A tyrosine on a strand of the target, a metal-sulfur cluster assembly factor, is the landmark of this site: the starting nanobody's CDR3 lies against it and hydrogen-bonds to its backbone. CDR1, CDR2 and part of the framework cover neighbouring helices and loops. All structures and binding outcomes here are computed predictions, with no experimental measurements behind them.

Target sequence: MSPSALTKENVEDALTLVFDPEIHVDIVTMGLIYGVEILENKNVKVTMTMTTVACPYAPQLLKDVEEAVKEAGAHEVEIDVVFDPPWKPTPELRAMLGV

Starting nanobody: QVQLQESGGGLVQAGGSLRLSCAASERLSRFLLMGWFRQGPGKEREFAAAINIRNGGTYYADSVKGRFTISRDNDKNTVYLQMNSLKPDDTAVYYCAAFRPVFRLEYDPDEENEYWGQGTQVTVSS

Predicted structure:
């Protein structure tokens, strides 16, 4: 049963359990999540990016995002994949990952 | 206003151990990542270790892996760095840092998203 309250924070926390399949760092720490919007009827829109436009793991990653957000209580999940602005790791993330 | 206070630095002989503490003025759950950066004499500041507050994942620079352990105590709003098998090259000012999640399309440039302590000196003698 989903939580009694669907909140932006709860969705964000759920997304920290979704890991990039190559780097094995959660996608929130990676900076791949650009925005989370709670819509009417417990629907949720996630705006996110990928490290490259040709990511071969995109279908599995998007499925994992949808499942995590539904586990946080969402009814339907809309995922908007964008590449503008392009993904740019923070200096801290670059240091952590060795890139 | 978030404040980070480091403690536990000092002088130690090579092969020794120290434990650094970083006490936050707020609950740790308000952050995404907390960790330690260090700056040795004549060197650039470098990453040492971090912990993801939300999922518990830990990350270490190759230079400290196996010797340093990061942990946290949420009830005390404190992150720890256990430093074992210390070497002279570990001599540095160690800075605690904390980072909030940043969602790029929701970014507010007036909002603080990273916080740094004043640093604590660790000196490892030969």
């Amino acid at each position: 049963m989903s939580p009694s309250a669907l909140t932006k924070e709860n969705v964000e926390d759920a997304l920290t359990l979704v890991f990039d399949p190559e780097i094995h760092v959660d996608i929130v720490t990676m900076g791949l999540i650009y925005g989370v919007e709670i819509l009417e009827n417990k629907n949720v829109k996630v705006t996110m990016t990928m490290t490259t436009v040709a990511c071969p793991y995109a279908p599995q990653l998007l499925k994992d995002v949808e499942e995590a957000v539904k586990e946080a209580g969402a009814h339907e999940v809309e995922i908007d994949v964008v590449f503008d602005p392009p993904w740019k790791p923070t200096p801290e993330l670059r240091a952590m990952l060795g890139v | 206003q978030v404040q980070l206070q480091e403690s536990g630095g000092g002088l130690v002989q090579a092969g020794g151990s120290l434990r650094l503490s970083c006490a936050a003025s707020e609950r740790l759950s308000r952050f995404l990542l907390m960790g330690w950066f260090r700056q040795g004499p004549g060197k650039e500041r470098e990453f040492a270790a971090a912990i993801n507050i939300r999922n518990g994942g830990t990350y270490y620079a190759d230079s400290v892996k196996g010797r340093f352990t990061i942990s946290r105590d949420n009830d005390k709003n404190t992150v720890y760095l256990q430093m074992n098998s210390l070497k002279p090259d570990d001599t540095a000012v160690y800075y605690c840092a904390a980072f909030r999640p940043v969602f790029r399309l929701e970014y507010d440039p007036d909002e603080e998203n990273e916080y740094w302590g004043q640093g604590t000196q660790v000196t490892v003698s030969s």

Numbering runs sequentially along each chain and follows no antibody scheme. Every substitution is in the binder, and each step is compared with the parent, meaning the best design so far.

## Step 1: p.Arg54Lys

Arg54 in CDR2 forms a salt bridge with target Asp13 and rests against Thr16 on the same helix. With lysine here, the design is more likely to bind, by the model. Lys54 keeps those contacts and also packs against Asp13, so the shorter cation may simply fit this surface better. The substitution is carried forward.

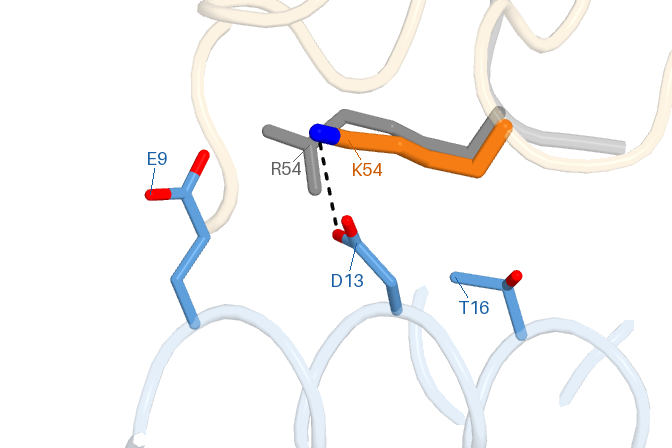
The p.Arg54Lys substitution, with the old side chain in gray, the new one in orange, and target Glu9, Asp13 and Thr16 in blue. Each close-up shows one of several predicted models, with close polar atoms joined by dashes; only those that persist from model to model count as bonds in the text.

## Step 2: p.Phe99Asn

Phe99 in CDR3 leans on target Glu92. The model finds the asparagine variant less likely to bind. Asn99 makes no lasting contact, and although other CDR3 residues gain contacts with target Val28 and Tyr34, these apparently do not make up for the missing ring. Phenylalanine stays.

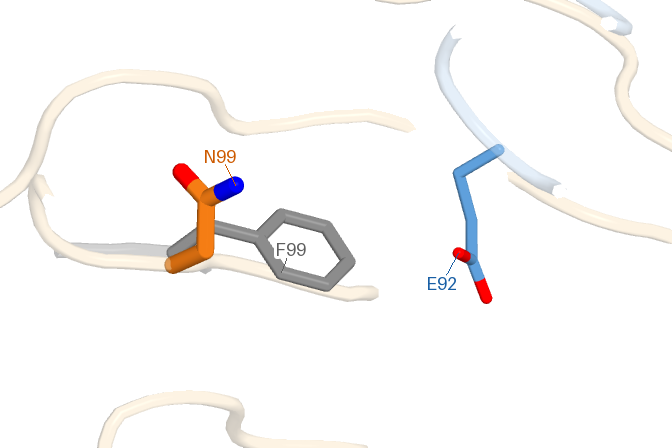
The p.Phe99Asn substitution beside target Glu92.

## Step 3: p.Asn52Arg

Asn52 in CDR2 hydrogen-bonds to target Asp26 and Thr29. Arginine makes predicted binding far less likely, and the parent stands. The variant cannot be placed reliably on the target, so there are no new contacts to interpret. One possibility is that arginine is too long for a spot that a compact amide fills.

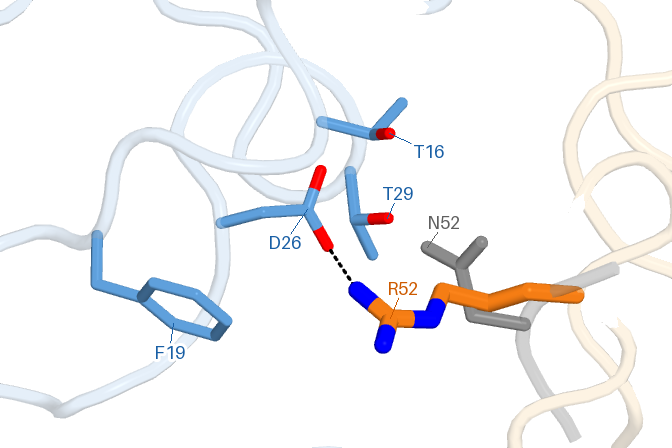
The p.Asn52Arg substitution with target Thr16, Phe19, Asp26 and Thr29.

## Step 4: p.Asn55Lys

Nearby in CDR2, Asn55 hydrogen-bonds to the target's Thr16 backbone and to Asp26. By the model, the lysine variant is far less likely to bind, so it is dropped. Again no trustworthy complex emerges. Lysine could complement the aspartate's charge, but it probably cannot reproduce the short bridge that asparagine makes.

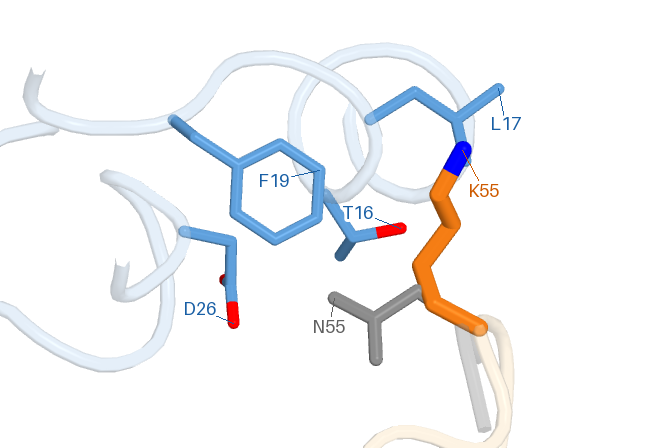
The p.Asn55Lys variant laid onto the parent's pose, with target Thr16, Leu17, Phe19 and Asp26.

## Step 5: p.Leu105Lys

Leu105 in CDR3 pairs its backbone with that of target Tyr34 and packs against both Tyr34 and Thr47. Lysine leaves the design less likely to bind in the model and is not kept. Lys105 still touches both residues, but the backbone bond disappears, and binder Glu106 loses its hold on target Gly35 and Val36. A charged side chain here seems to disturb the loop's alignment with the strand.

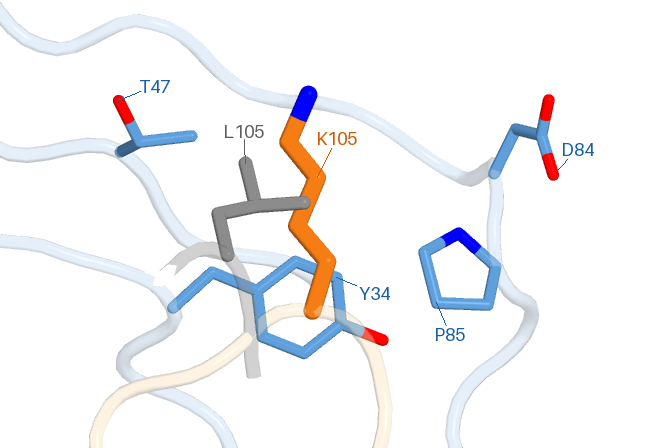
The p.Leu105Lys substitution among target Tyr34, Thr47, Asp84 and Pro85.

## Step 6: p.Gly57Val and p.Pro101Ile

Gly57 in CDR2 has no consistent partner, while Pro101 in CDR3 only grazes target Val28. Together, the substitutions give a design that the model considers more likely to bind, and it becomes the parent.

Val57 now meets target Phe19, and Ile101 lies against target Glu12 and Val28. Binder Phe103 trades Val28 for the target strand at Tyr34, Gly35 and Val36, while binder Glu106 is no longer close to the like-charged Glu12. Added hydrophobic packing is a plausible reason, but neither substitution can be credited alone.

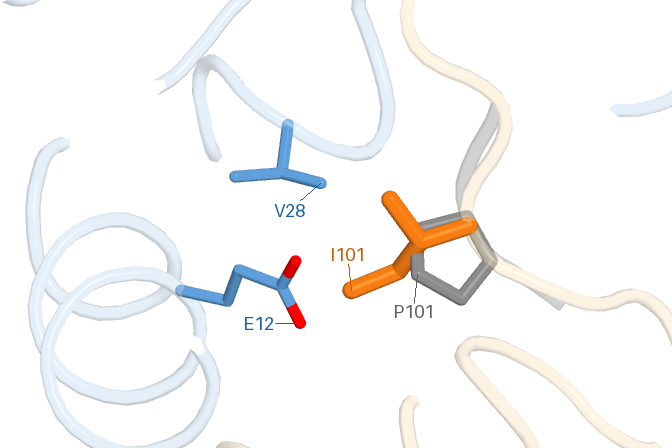
The p.Pro101Ile substitution beside target Glu12 and Val28.

## Step 7: p.Ile101Leu

The binder's new Ile101, in contact with target Glu12 and Val28, is exchanged for its isomer. Binding is predicted to be less likely, so isoleucine remains. Leu101 reaches the same residues, yet binder Glu106 loses its hydrogen bond to the target's Val36 backbone. Isoleucine's branch near the main chain may help shape the rest of CDR3.

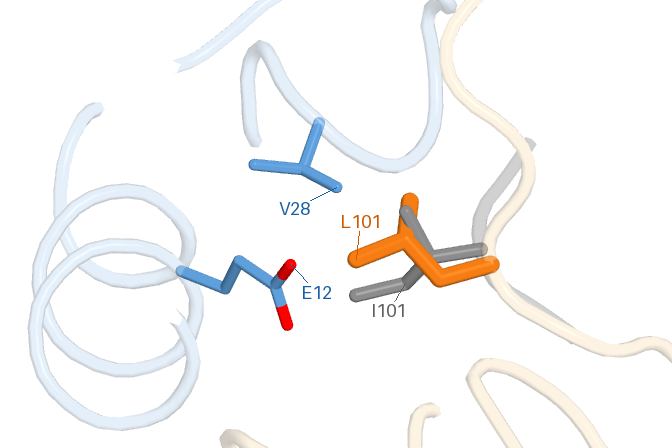
The p.Ile101Leu substitution with target Glu12 and Val28.

## Step 8: p.Leu33Phe and p.Phe99His

Leu33 in CDR1 sits against target Thr29 and Met96, and binder Phe99 against target Glu92. The double variant is far less likely to bind, by the model, and is discarded. His99 keeps the Glu92 contact and adds a hydrogen bond, but Phe33 leaves its former partners for Glu92. Binder Arg104 also loses its backbone pairing with target Tyr34. These losses may outweigh the new bond, though either substitution could be responsible.

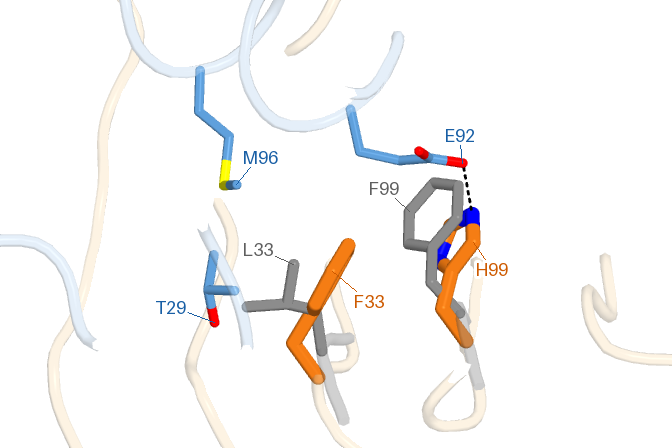
The p.Leu33Phe and p.Phe99His substitutions with target Thr29, Glu92 and Met96.

## Step 9: p.Phe99Ile

Here the binder's ring beside target Glu92 gives way to a branched aliphatic side chain. The model judges binding far less likely, and the parent is unchanged. Ile99 still packs against Glu92, so the contacts do not explain the drop. Hydrophobicity alone appears insufficient at this position.

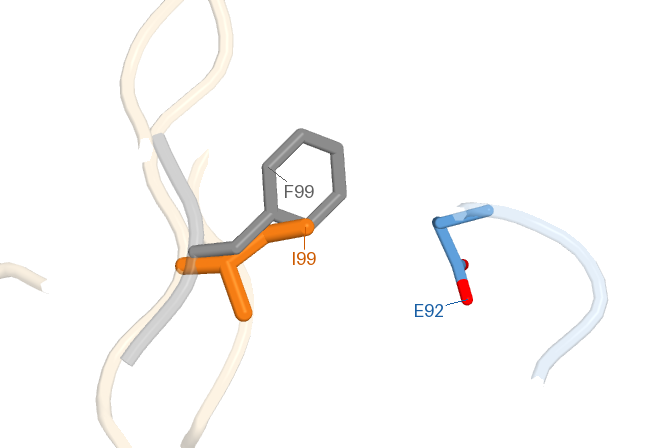
The p.Phe99Ile substitution next to target Glu92.

## Step 10: p.Arg27Tyr and p.Phe99Asn

Arg27 in CDR1 has no stable contact with the target, whereas binder Phe99 touches target Glu92. This pair is about as likely to bind as the parent, by the model, and is not adopted.

Neither new residue engages the target steadily, though binder Lys54 regains packing on target Asp13 that it lost in step 6. Asn99 alone is unfavorable in step 2, so either Tyr27 compensates or the newer parent depends less on the ring.

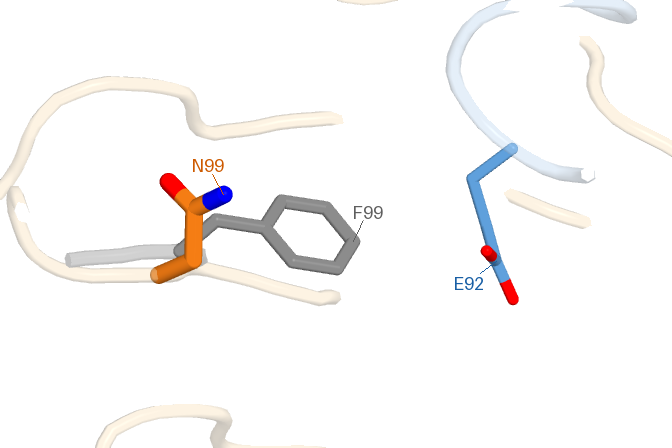
The p.Phe99Asn substitution shown with target Glu92.

## Step 11: p.Leu33Phe and p.Arg104Tyr

Binder Leu33 contacts target Thr29 and Met96. Arg104 in CDR3 pairs with the target's Tyr34 backbone, lies against Tyr34 and Pro85, and hydrogen-bonds to the Pro86 backbone. With both replaced, the design is computed to be far less likely to bind, and neither is carried forward.

Phe33 retains leucine's partners this time, and Tyr104 preserves everything except the Pro86 bond. That loss may matter, but Phe33 also appears in the poor result of step 8, so its bulk is another suspect.

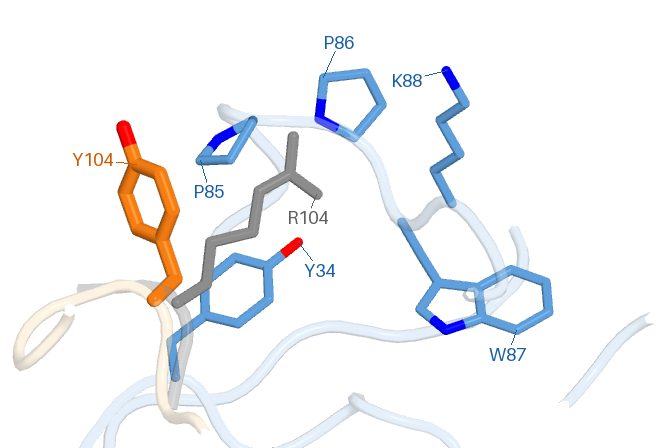
The p.Arg104Tyr substitution with target Tyr34, Pro85, Pro86, Trp87 and Lys88.

## Step 12: p.Leu105Ala

This trims the binder leucine that lies on target Tyr34 and Thr47 to a methyl group. The result is far less likely to bind in the model, so leucine stays. Ala105 merely brushes Tyr34 and loses the backbone pairing. Its neighbours Arg104 and Glu106 also lose their bonds to target Pro86 and Val36, suggesting that leucine braces this whole stretch.

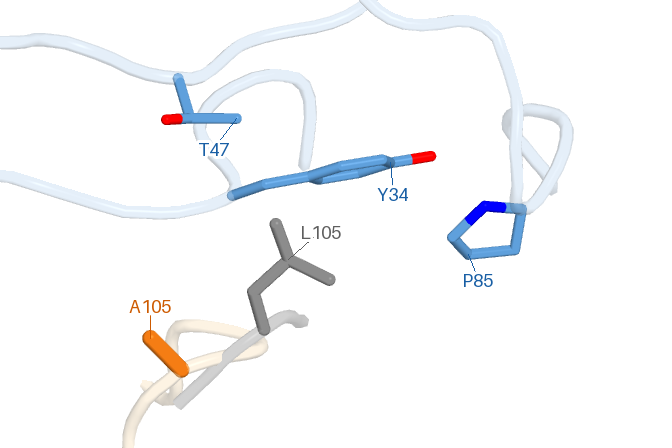
The p.Leu105Ala substitution with target Tyr34, Thr47 and Pro85.

## Step 13: p.Asn52Arg and p.Phe103Leu

Binder Asn52 bonds to target Asp26 and Thr29, while Phe103 in CDR3 covers target Glu12 and the strand from Ile33 to Val36. By the model, the combination is far less likely to bind, and the parent stands.

Arg52 makes a salt bridge with Asp26, bonds to Thr29 and touches target Thr16; Leu103 retains Glu12, Ile33 and Gly35. However, binder Leu33, Phe47 and Lys54 lose contact with target Met96, Ala95 and Thr16, respectively. Given step 3, arginine is the likelier cause, perhaps displacing its surroundings to make room.

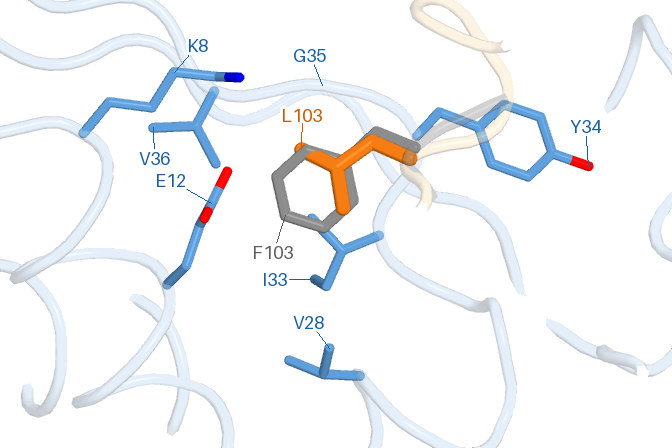
The p.Phe103Leu substitution with target Lys8, Glu12, Val28 and Ile33 through Val36.

## Step 14: p.Asn55Gly

Glycine removes the binder amide that links the target's Thr16 backbone with Asp26. Predicted binding becomes less likely, and Asn55 is retained. Gly55 only skims target Leu17. Other binder residues rearrange around Thr16, with Asn52 taking over the backbone bond but giving up target Thr29. Together with the lysine result, this suggests that Asn55 helps position CDR2.

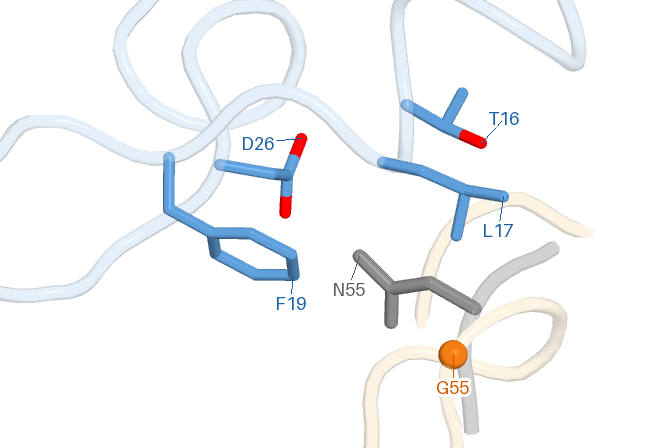
The p.Asn55Gly substitution with target Thr16, Leu17, Phe19 and Asp26.

## Step 15: p.Leu105Val

Valine offers a shorter hydrophobic side chain where binder Leu105 meets target Tyr34 and Thr47. The model rates this variant far less likely to bind, and it is set aside. Val105 touches Tyr34 but lacks the backbone pairing and the Thr47 contact. As with lysine and alanine, binder Glu106 releases target Val36, so leucine's particular shape probably keeps the loop aligned.

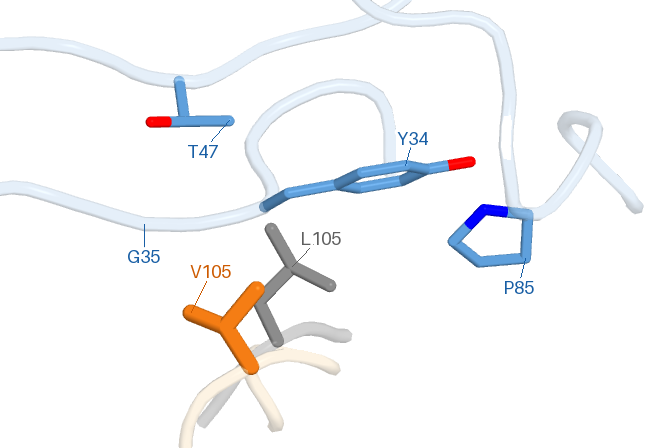
The p.Leu105Val substitution with target Tyr34, Gly35, Thr47 and Pro85.

## Step 16: p.Phe103Leu

Binder Phe103, which spans target Glu12 and Ile33 through Val36, now changes to leucine alone. This design is more likely to bind, by the model, and becomes the parent.

Leu103 keeps all of those partners except Tyr34. Binder Lys54 again packs on target Asp13, while binder Leu105 loses target Thr47, a contact that therefore looks dispensable. Leucine may settle more easily than a ring between helix and strand. The result also points to Arg52 as the problem in step 13.

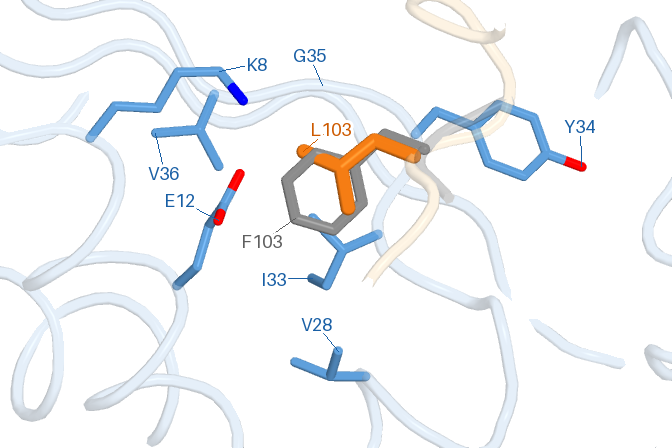
The p.Phe103Leu substitution among target Lys8, Glu12, Val28 and Ile33 through Val36.

## Step 17: p.Leu103Ile

Binder Leu103 nestles against target Glu12, Ile33, Gly35 and Val36. Moving its branch closer to the backbone makes binding far less likely in the model, so leucine is kept. Ile103 touches only Glu12 and target Tyr34, and binder Arg104 loses its hydrogen bonding to that tyrosine, including the backbone pairing. Unlike leucine or phenylalanine, a beta-branched residue seems unable to sit here without disturbing its neighbour.

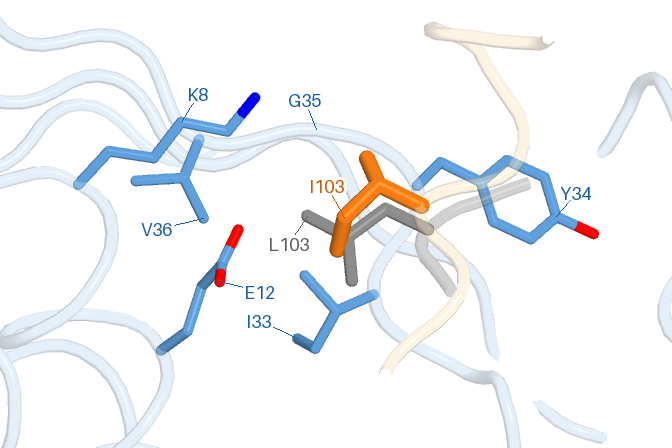
The p.Leu103Ile substitution with target Lys8, Glu12 and Ile33 through Val36.

## What the predictions favor

The best design carries p.Arg54Lys, p.Gly57Val, p.Pro101Ile and p.Phe103Leu. By the model, it is far more likely to bind than the starting nanobody, and its interface is predicted with confidence.

Final sequence: QVQLQESGGGLVQAGGSLRLSCAASERLSRFLLMGWFRQGPGKEREFAAAINIKNGVTYYADSVKGRFTISRDNDKNTVYLQMNSLKPDDTAVYYCAAFRIVLRLEYDPDEENEYWGQGTQVTVSS

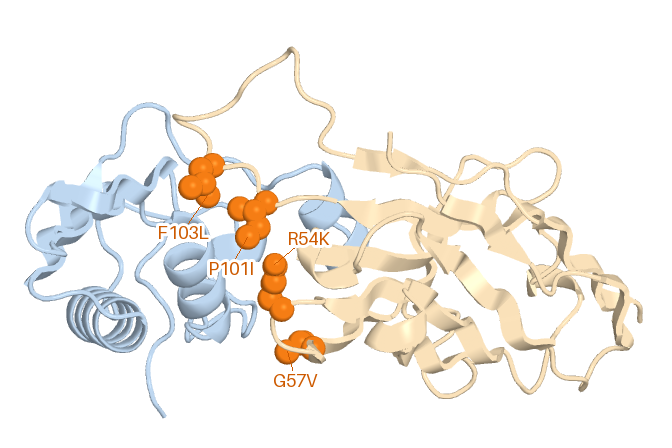
The whole final complex, with the target in pale blue, the binder in pale orange, and side chains that differ from the start as orange spheres.

The predictions favor a CDR3 whose backbone pairs with target Tyr34. On the binder, that goes with leucine at 103 and 105, Arg104 reaching the target's Pro86 backbone, and Glu106 engaging target Lys8 and Val36. Isoleucine is preferred over leucine at 101, against target Glu12 and Val28.

In CDR2, they favor compact asparagines at 52 and 55 around target Asp26, and lysine at 54 opposite target Asp13. Binder Val57 covers target Phe19, though its benefit is seen only alongside Ile101. Binder Leu33, Phe47 and Tyr59 gather around target Met96, and no tested replacement improves on Phe99 beside target Glu92.

The choices to avoid in the binder are long cations at 52 or 55, glycine at 55, isoleucine at 99 or 103, and a shorter or charged residue at 105. Phenylalanine at 33 is suspect, although never tested alone. At this site, the predictions mostly favor side chains whose length and branching leave the surrounding hydrogen bonds intact.